Q: The target is an archaeal thioredoxin-like fold domain-containing protein: MRVSNDVLREIEITFFFTPDCESCEEVYEFIEENLERISTEIGVKVTLKPIEVFSHLSIAEELGIVAVPSILIGKRMIIGSKEKSELIDEIKEAIKEVVESE

The starting antibody Fv, numbered sequentially along each chain, is: VH: QVQLVQSGAEVKKPGSSVKVSCKASGGLKYFLRIGWVRQAPGQGLEWMGVIDFYSGETDYPQRFQGRVTITADESTATAYMELRSLRSDDTAVYYCARLRLRDDGSFTLAYWGQGTLVTVSS VL: DIQMTQSPSSLSASVGDRVTITCRASDMISSALNWYQHKPGEAPKLLIYSASNLDTGVPSRFSGSGSGTDFTLTINNLQPEDFATYYCQQGLNLIFSFGGGTKVEIK

The predicted pose of the binder on its target:
Amino acid sequence: MRVSNDVLREIEITFFFTPDCESCEEVYEFIEENLERISTEIGVKVTLKPIEVFSHLSIAEELGIVAVPSILIGKRMIIGSKEKSELIDEIKEAIKEVVESE
Amino acid sequence: QVQLVQSGAEVKKPGSSVKVSCKASGGLKYFLRIGWVRQAPGQGLEWMGVIDFYSGETDYPQRFQGRVTITADESTATAYMELRSLRSDDTAVYYCARLRLRDDGSFTLAYWGQGTLVTVSS
Amino acid sequence: DIQMTQSPSSLSASVGDRVTITCRASDMISSALNWYQHKPGEAPKLLIYSASNLDTGVPSRFSGSGSGTDFTLTINNLQPEDFATYYCQQGLNLIFSFGGGTKVEIK
Repeated sequence: MRVSNDVLREIEITFFFTPDCESCEEVYEFIEENLERISTEIGVKVTLKPIEVFSHLSIAEELGIVAVPSILIGKRMIIGSKEKSELIDEIKEAIKEVVESE
Repeated sequence: QVQLVQSGAEVKKPGSSVKVSCKASGGLKYFLRIGWVRQAPGQGLEWMGVIDFYSGETDYPQRFQGRVTITADESTATAYMELRSLRSDDTAVYYCARLRLRDDGSFTLAYWGQGTLVTVSS
Repeated sequence: DIQMTQSPSSLSASVGDRVTITCRASDMISSALNWYQHKPGEAPKLLIYSASNLDTGVPSRFSGSGSGTDFTLTINNLQPEDFATYYCQQGLNLIFSFGGGTKVEIK
């Protein structure tokens, strides 16, 4: 019988957008709607943090942000122009990489 | 996930005013636009106007111009609709809704609050 | 203001039926026409946007068509949960207008 600890590991997804990005709203909401399901499937707490690129230009330049929306998970950068189902699968893979790197 | 939560039911006397609140959560705050729709008993849906949180701009249909004021508190992501000089035919359920701009440039009322019953009676 | 004329105002139908609701705009709105479902005690729900696009989670038995001034909502294989009032709404600009509604009742 395995005894699990009560403390869930927290993985933060960072979402980069600009004010004039028409697709960013839809992509952000799609990810947001799926967070609880992803968290349950992987067994971690997944949170979503939006960062507006023009207010954080030095960080965006350091990370090499060349398109919006872009999603950062650990060290992996995902471009949000993919099909929605493919995007969620790629997010899950990136989270699993972070979890397994421990 | 986007959610809209409205203030509770109100009972008002003719000639007074009412102010209904609508708190938004989830989604990208930069694109927050809240509109108001009412439905009187036995009637259809009626558009009352909108506020864009980013620009602060409002638009009202002519029939409500001068009687309705829609405001926003950006820090709490809360919109307010105030209707003045209340009459008995203002008795209705008042909904807030979050607009979505679509790729073709049109707007939808994508998310709705639970509704607020306002009863105007002596 | 653009006036939206919706018909019929009500209809009676049986489970399994195909129902059609029409909406006409008083001026050209291209494809800027949305459909909403409204059940007693609930908030309205977006079904179709931009004339023909289903919102997320809306069953494929719902469809919309039309452009310009004449629009149609079709419900195929009517289900018990589809008995509601349906509204069209023009979304061309921020002075929206709604059709008068169509109440779909059980026969």

A: Every structure and effect here is a prediction, and none comes from a binding measurement.

Q: The first mutant is heavy-chain L101N+A110L, in CDR-H3, where neither residue keeps steady contact with the target. What happens?

A: Predicted affinity rises, and this becomes the working design. N101 only grazes target E25 and L110 makes no lasting contact, but heavy-chain R100 adds a salt bridge to target E25. The pair may help position that arginine, though neither swap can be credited alone.

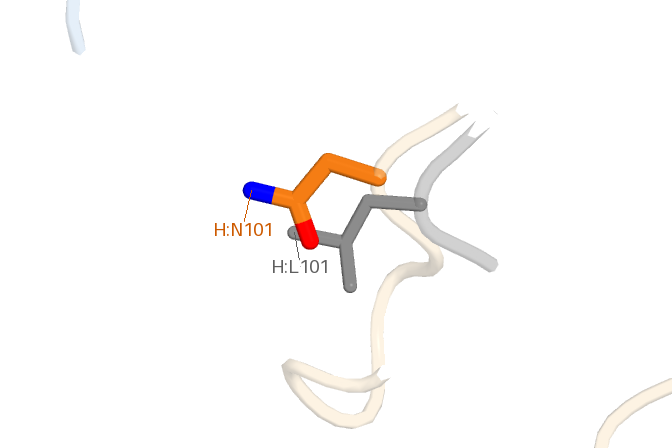
Heavy-chain L101N, old side chain gray and new orange, with no target residue (blue in the close-ups) near enough to draw. Each close-up shows one of several predicted models, with close polar atoms joined by dashes; some don't hold up in repeat predictions, and the text doesn't count them.

Q: Heavy-chain L28, in CDR-H1, rests against target F17, C24, Y28 and P50. What does L28G do?

A: The modelled interaction gets much weaker, and the antibody can no longer be placed reliably. Glycine has no side chain, so it probably leaves this hydrophobic patch unfilled.

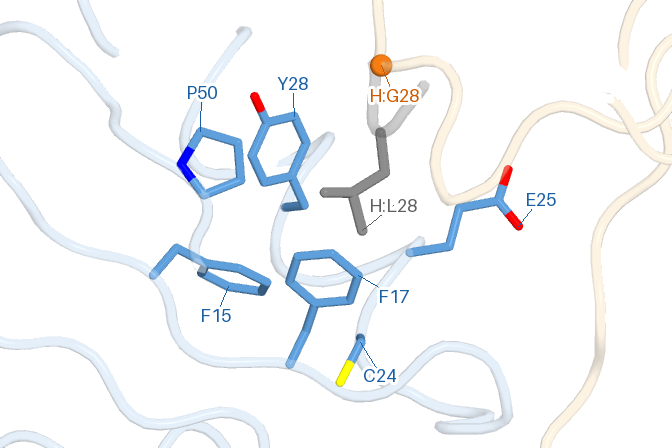
Heavy-chain L28G beside target F17, C24, Y28 and P50.

Q: What about heavy-chain Y54R, replacing a CDR-H2 tyrosine that has no stable target contact?

A: It is predicted to strengthen binding and is kept. R54 makes no stable contact either, but heavy-chain L28, Y30 and D103 pick up packing against target E25, E52 and E22, respectively. Extra positive charge may suit this acidic surface, although no direct contact explains the gain.

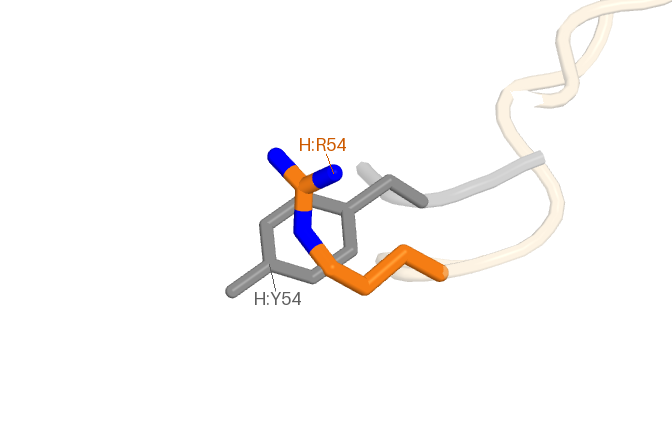
Heavy-chain Y54R, with no target residue close enough to show.

Q: Heavy-chain L28 now touches target F17, C24, E25, Y28 and P50. How does L28Y fare?

A: Predicted affinity falls sharply. The tyrosine keeps target F17, Y28 and P50 but loses C24 and E25. Heavy-chain F31 shifts from target P19 to C24, and heavy-chain Y111 stops packing against target E29. The ring seems too bulky to fit without disturbing its surroundings.

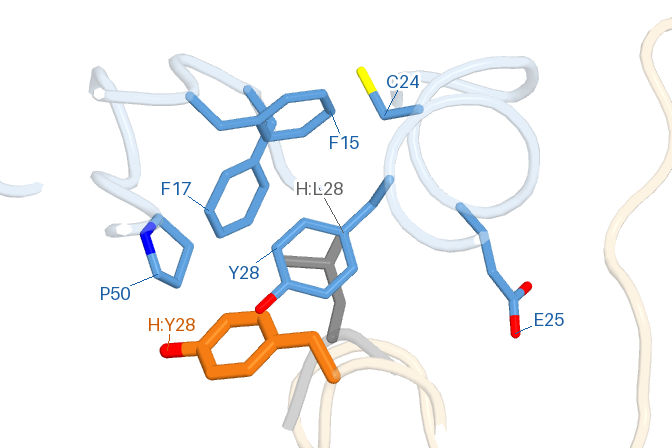
Heavy-chain L28Y among target F17, C24, E25, Y28 and P50.

Q: Heavy-chain G27, in CDR-H1, makes a backbone hydrogen bond with target E32. What follows from G27E?

A: Predicted affinity decreases greatly, and no dependable binding arrangement emerges. Target E29 and E32 may repel the glutamate, or the loop may need glycine's small size and flexibility.

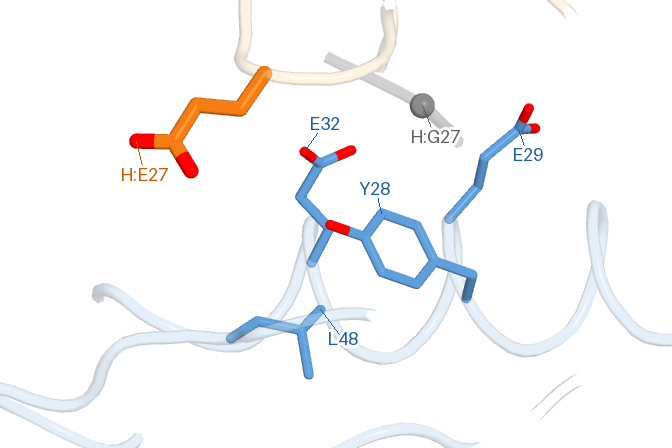
Heavy-chain G27E laid onto the working design's pose, near target Y28, E29, E32 and L48.

Q: And heavy-chain Y30G, where the CDR-H1 tyrosine lies against target F17, P19 and E52?

A: That is predicted to weaken binding substantially. Glycine holds none of those contacts. Others appear, including a salt bridge from heavy-chain R33 to target D20, but they apparently cannot replace the ring's broad packing surface.

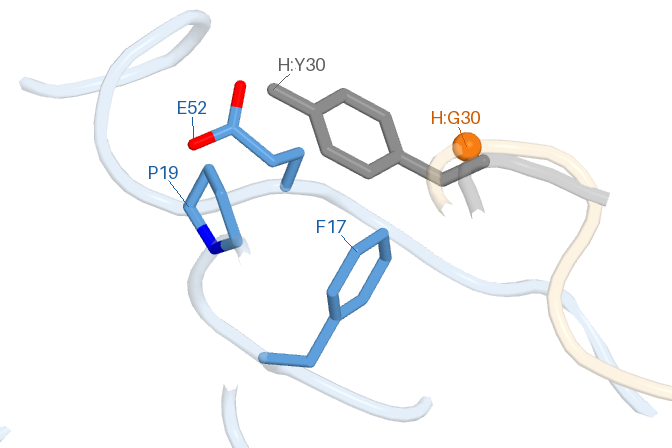
Heavy-chain Y30G with target F17, P19 and E52.

Q: In CDR-H1, heavy-chain G26 brushes target E32, while heavy-chain F31 meets target F17, P19 and E25. What does G26P+F31L give?

A: A much weaker modelled interaction, with no trustworthy placement on the target. Proline may constrain the loop, and leucine lacks phenylalanine's flat face, but their effects cannot be separated.

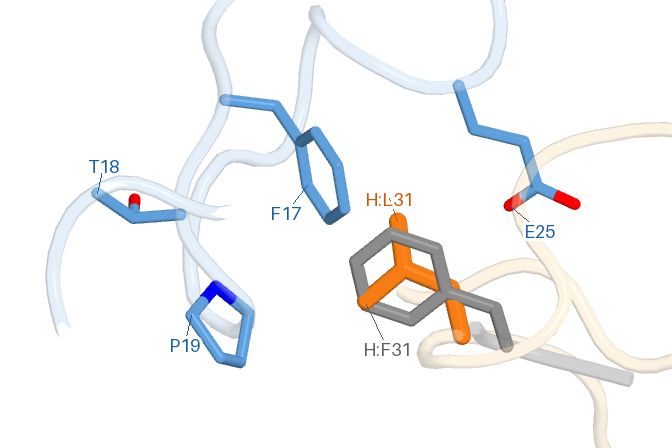
Heavy-chain F31L near target F17, T18, P19 and E25.

Q: Suppose those same residues, with the same contacts, change through heavy-chain G26Y+F31R?

A: Predicted affinity falls steeply. Y26 leans on target E32, and R31 trades the ring's packing for a salt bridge to target D20. Heavy-chain R102 bridges to target E22, but heavy-chain R98 loses its bridge to target E25 and heavy-chain V2 leaves target E29. The new charge pairs seem a poor exchange for the original contacts.

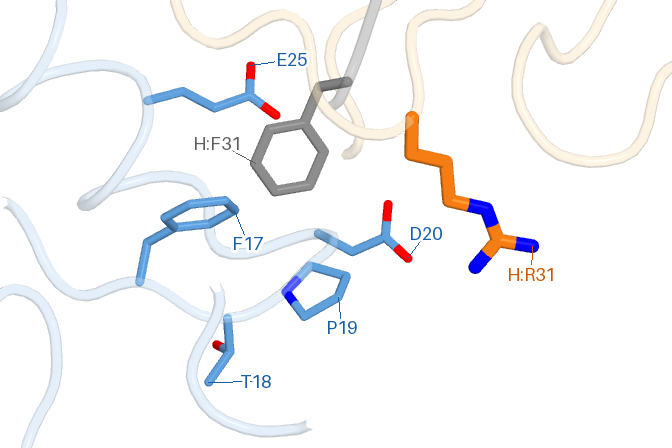
Heavy-chain F31R with target F17, P19, D20 and E25.

Q: Heavy-chain G26W+D103K changes the glycine skimming target E32 and a CDR-H3 aspartate lying against the like-charged target E22. What is the result?

A: Predicted affinity decreases. K103 touches target E22 without forming a salt bridge. W26 contacts target E29 and E32, while heavy-chain framework residue V2 loses E29. Tryptophan may simply displace a useful contact, though either swap could be responsible.

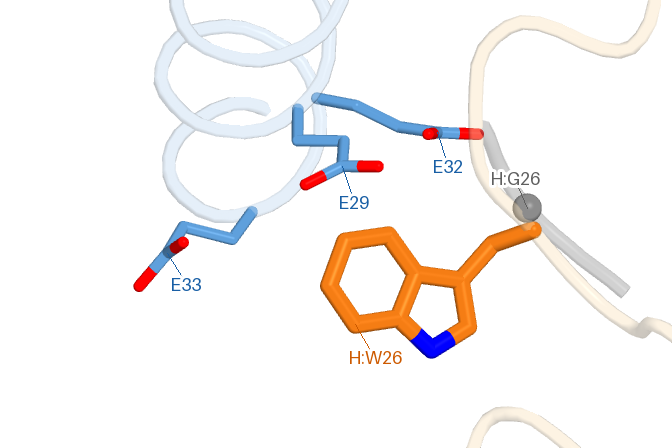
Heavy-chain G26W beside target E29, E32 and E33.

Q: Heavy-chain F31 sits against target F17, P19 and E25, and heavy-chain R100 forms salt bridges with target E25 and E29. What about F31T+R100Y?

A: The pair is predicted to weaken binding greatly. T31 keeps target P19 and hydrogen-bonds to E25 but loses F17. Y100 touches target E25, with both bridges gone. Losing aromatic packing and losing positive charge could each contribute, despite a new bridge from heavy-chain R102 to target E22.

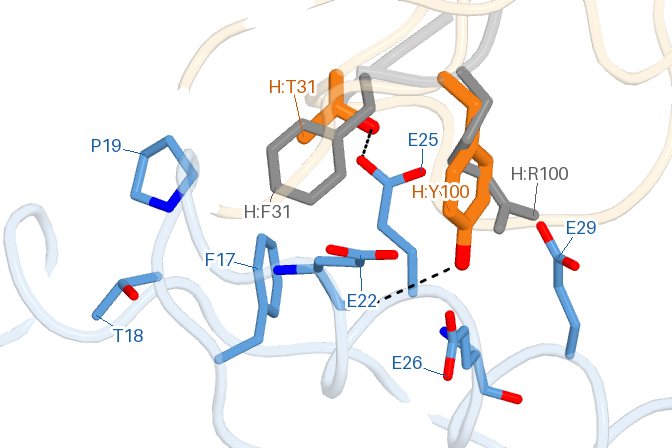
Heavy-chain F31T+R100Y with target F17, P19, E22, E25 and E29.

Q: How does heavy-chain L28W do, at the leucine nestled among target F17, C24, E25, Y28 and P50?

A: The modelled interaction gets far weaker, and the binding geometry becomes uncertain. As with tyrosine, a large ring probably exceeds the available room.

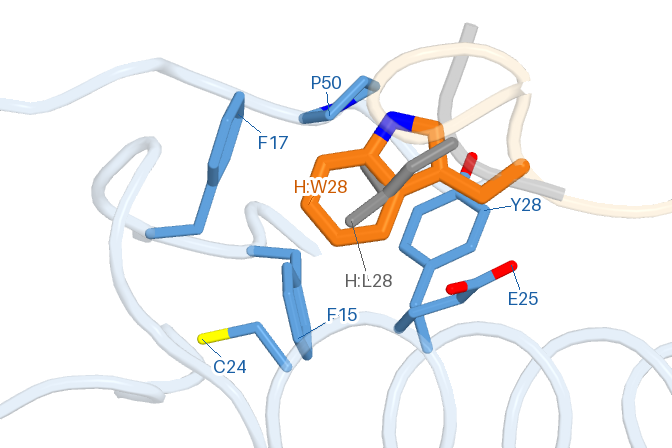
Heavy-chain L28W among target F17, C24, E25, Y28 and P50.

Q: What if heavy-chain F31, on target F17, P19 and E25, changes alone through F31W?

A: Predicted affinity falls. Tryptophan retains those partners and adds target C24, but heavy-chain L28 loses target C24 and E25. The larger ring appears to gain its contact at a neighbor's expense.

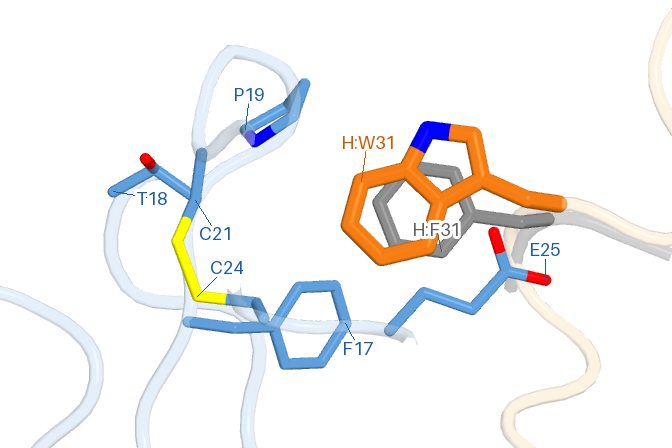
Heavy-chain F31W against target F17, P19, C24 and E25.

Q: Heavy-chain L28I+R100Y alters the leucine in the hydrophobic patch and the arginine bridging target E25 and E29. How does it compare?

A: There is a large decrease in predicted affinity. I28 contacts target F15, F17, Y28 and P50. Y100 lies against target E25 and E29 and hydrogen-bonds to E29, which heavy-chain Y111 no longer engages. The missing salt bridges are a plausible cause, but this mutant alone cannot assign blame.

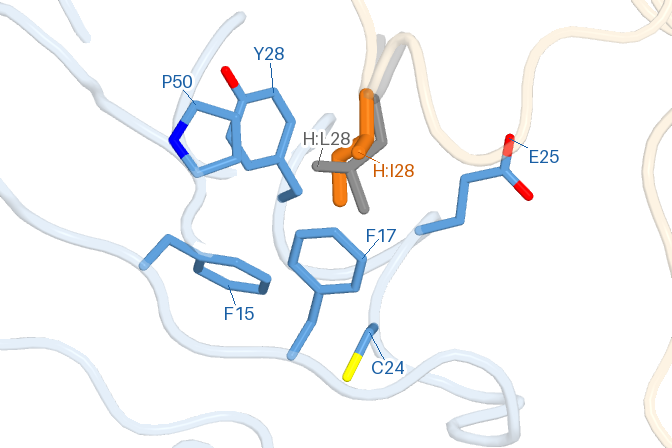
Heavy-chain L28I with target F15, F17, Y28 and P50.

Q: Heavy-chain Y30 covers target F17, P19 and E52, and heavy-chain R98, in CDR-H3, pairs with target E25. What does Y30I+R98K do?

A: It is predicted to weaken binding. I30 keeps only target F17, while K98 bridges to target E25 and E29. Heavy-chain R33 and R100 also gain bridges, to target D20 and E26 respectively. Lost ring packing may outweigh these additions, though the lysine could carry its own cost.

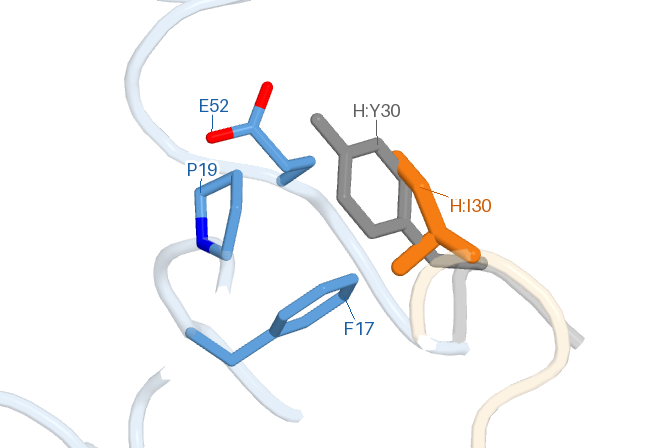
Heavy-chain Y30I near target F17, P19 and E52.

Q: And heavy-chain L28Q, at the leucine contacting target F17, C24, E25, Y28 and P50?

A: Predicted affinity falls a long way. Glutamine retains only target Y28, and heavy-chain Y30 loses target P19. A polar amide probably suits this greasy patch poorly, even at a size close to leucine's.

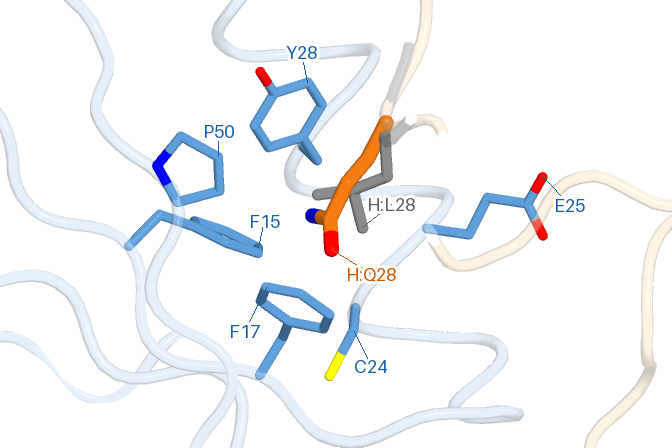
Heavy-chain L28Q beside target F17, C24, E25, Y28 and P50.

Q: With that leucine in the same surroundings, what does heavy-chain L28I do by itself?

A: Predicted affinity increases, and the swap joins the working design. Isoleucine gives up target C24 and E25, keeps F17, Y28 and P50, and reaches F15. Branching closer to the backbone seems to fit this aromatic patch better. This also points to R100Y as the damaging swap in heavy-chain L28I+R100Y.

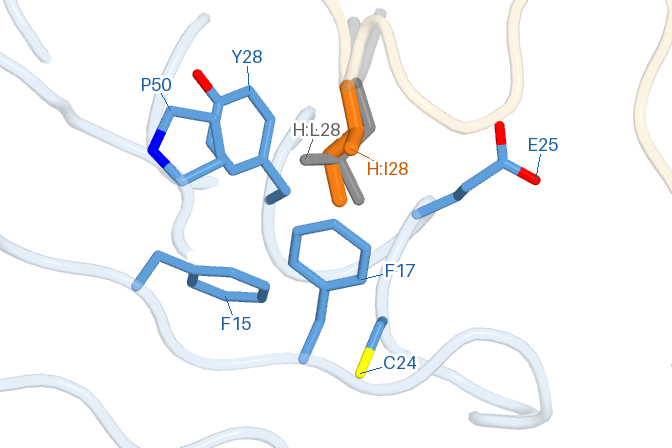
Heavy-chain L28I among target F15, F17, C24, E25, Y28 and P50.

Q: Heavy-chain G27A+I28V changes the glycine hydrogen-bonded to target E32 and the isoleucine on target F15, F17, Y28 and P50. What happens?

A: The modelled interaction becomes much weaker, with no reliable bound arrangement. Alanine may disturb a turn that needs glycine, or valine may be too short to fill the patch. Neither swap is isolated here.

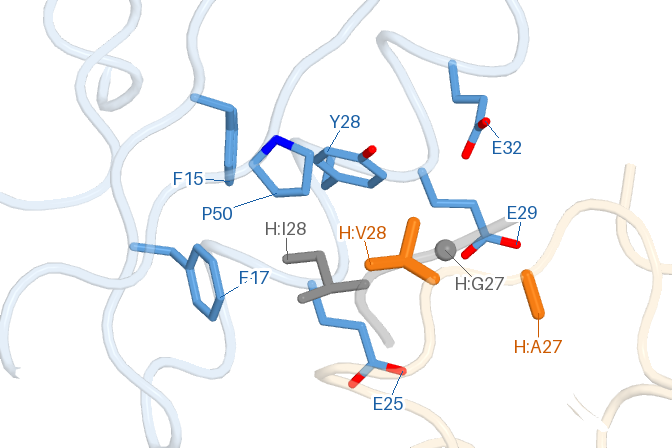
Heavy-chain G27A+I28V with target F15, F17, Y28, E32 and P50.

Q: Heavy-chain R98 bridges to target E25, and heavy-chain D103 sits against target E22. How does R98K+D103R fare?

A: Predicted affinity decreases. K98 pairs with target E25 and E29, while R103 touches target E22 without a salt bridge. Reversing the charge at heavy-chain position 103 again yields no ion pair, but the contacts do not clearly explain the loss.

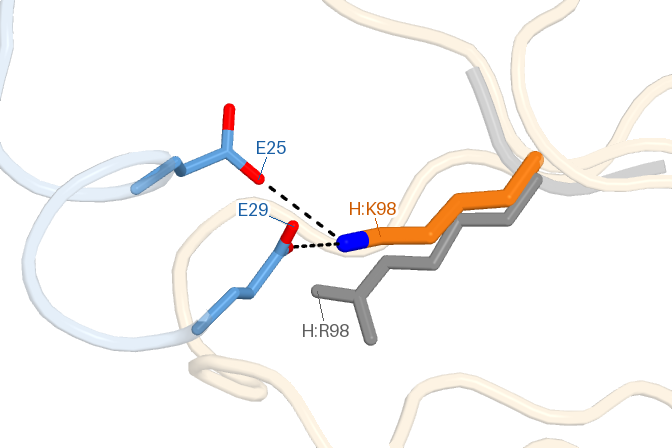
Heavy-chain R98K with target E25 and E29.

Q: Which design comes out best overall?

A: The one carrying heavy-chain L28I+Y54R+L101N+A110L. Its predicted affinity is far above that of the starting antibody, and its interface is modelled with confidence. Its sequence is: VH: QVQLVQSGAEVKKPGSSVKVSCKASGGIKYFLRIGWVRQAPGQGLEWMGVIDFRSGETDYPQRFQGRVTITADESTATAYMELRSLRSDDTAVYYCARLRNRDDGSFTLLYWGQGTLVTVSS VL: DIQMTQSPSSLSASVGDRVTITCRASDMISSALNWYQHKPGEAPKLLIYSASNLDTGVPSRFSGSGSGTDFTLTINNLQPEDFATYYCQQGLNLIFSFGGGTKVEIK

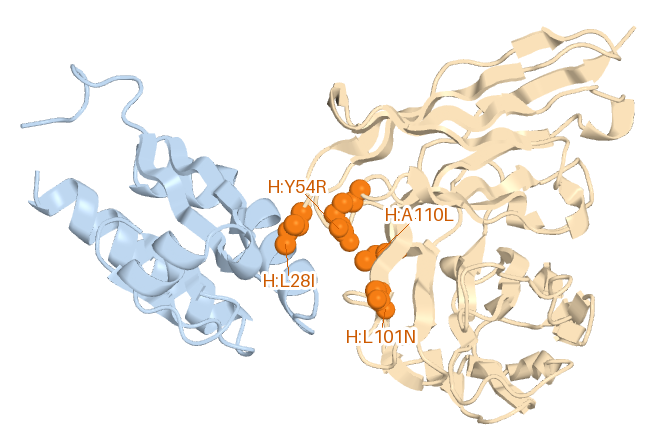
The whole final complex, target pale blue and antibody pale orange, with side chains that differ from the start as orange spheres.

Q: What does this target want from a binder?

A: The predictions favor closely fitted hydrophobic packing from CDR-H1, beside positive charge from CDR-H3. Heavy-chain position 28 does best with isoleucine against target F15, F17, Y28 and P50, followed by leucine. Heavy-chain Y30 and F31 supply aromatic rings over target F17 and P19, and heavy-chain G27 is best left as glycine, with its backbone hydrogen bond to target E32.

On the acidic helix, the models favor heavy-chain R98 pairing with target E25, heavy-chain R100 with target E25 and E29, and heavy-chain Y111 hydrogen-bonding to target E29. Swaps with little direct contact, such as heavy-chain Y54R and L101N+A110L, can also raise predicted affinity.

In the heavy chain, the predictions argue against glycine, glutamine or large rings at 28, glutamate at 27, removing the ring at 30, enlarging it at 31, and trading R100 for tyrosine. Swaps at 26, 98 and 103 appear only in losing pairs, so their individual effects remain uncertain. Extra salt bridges do not appear to make up for lost packing at the core.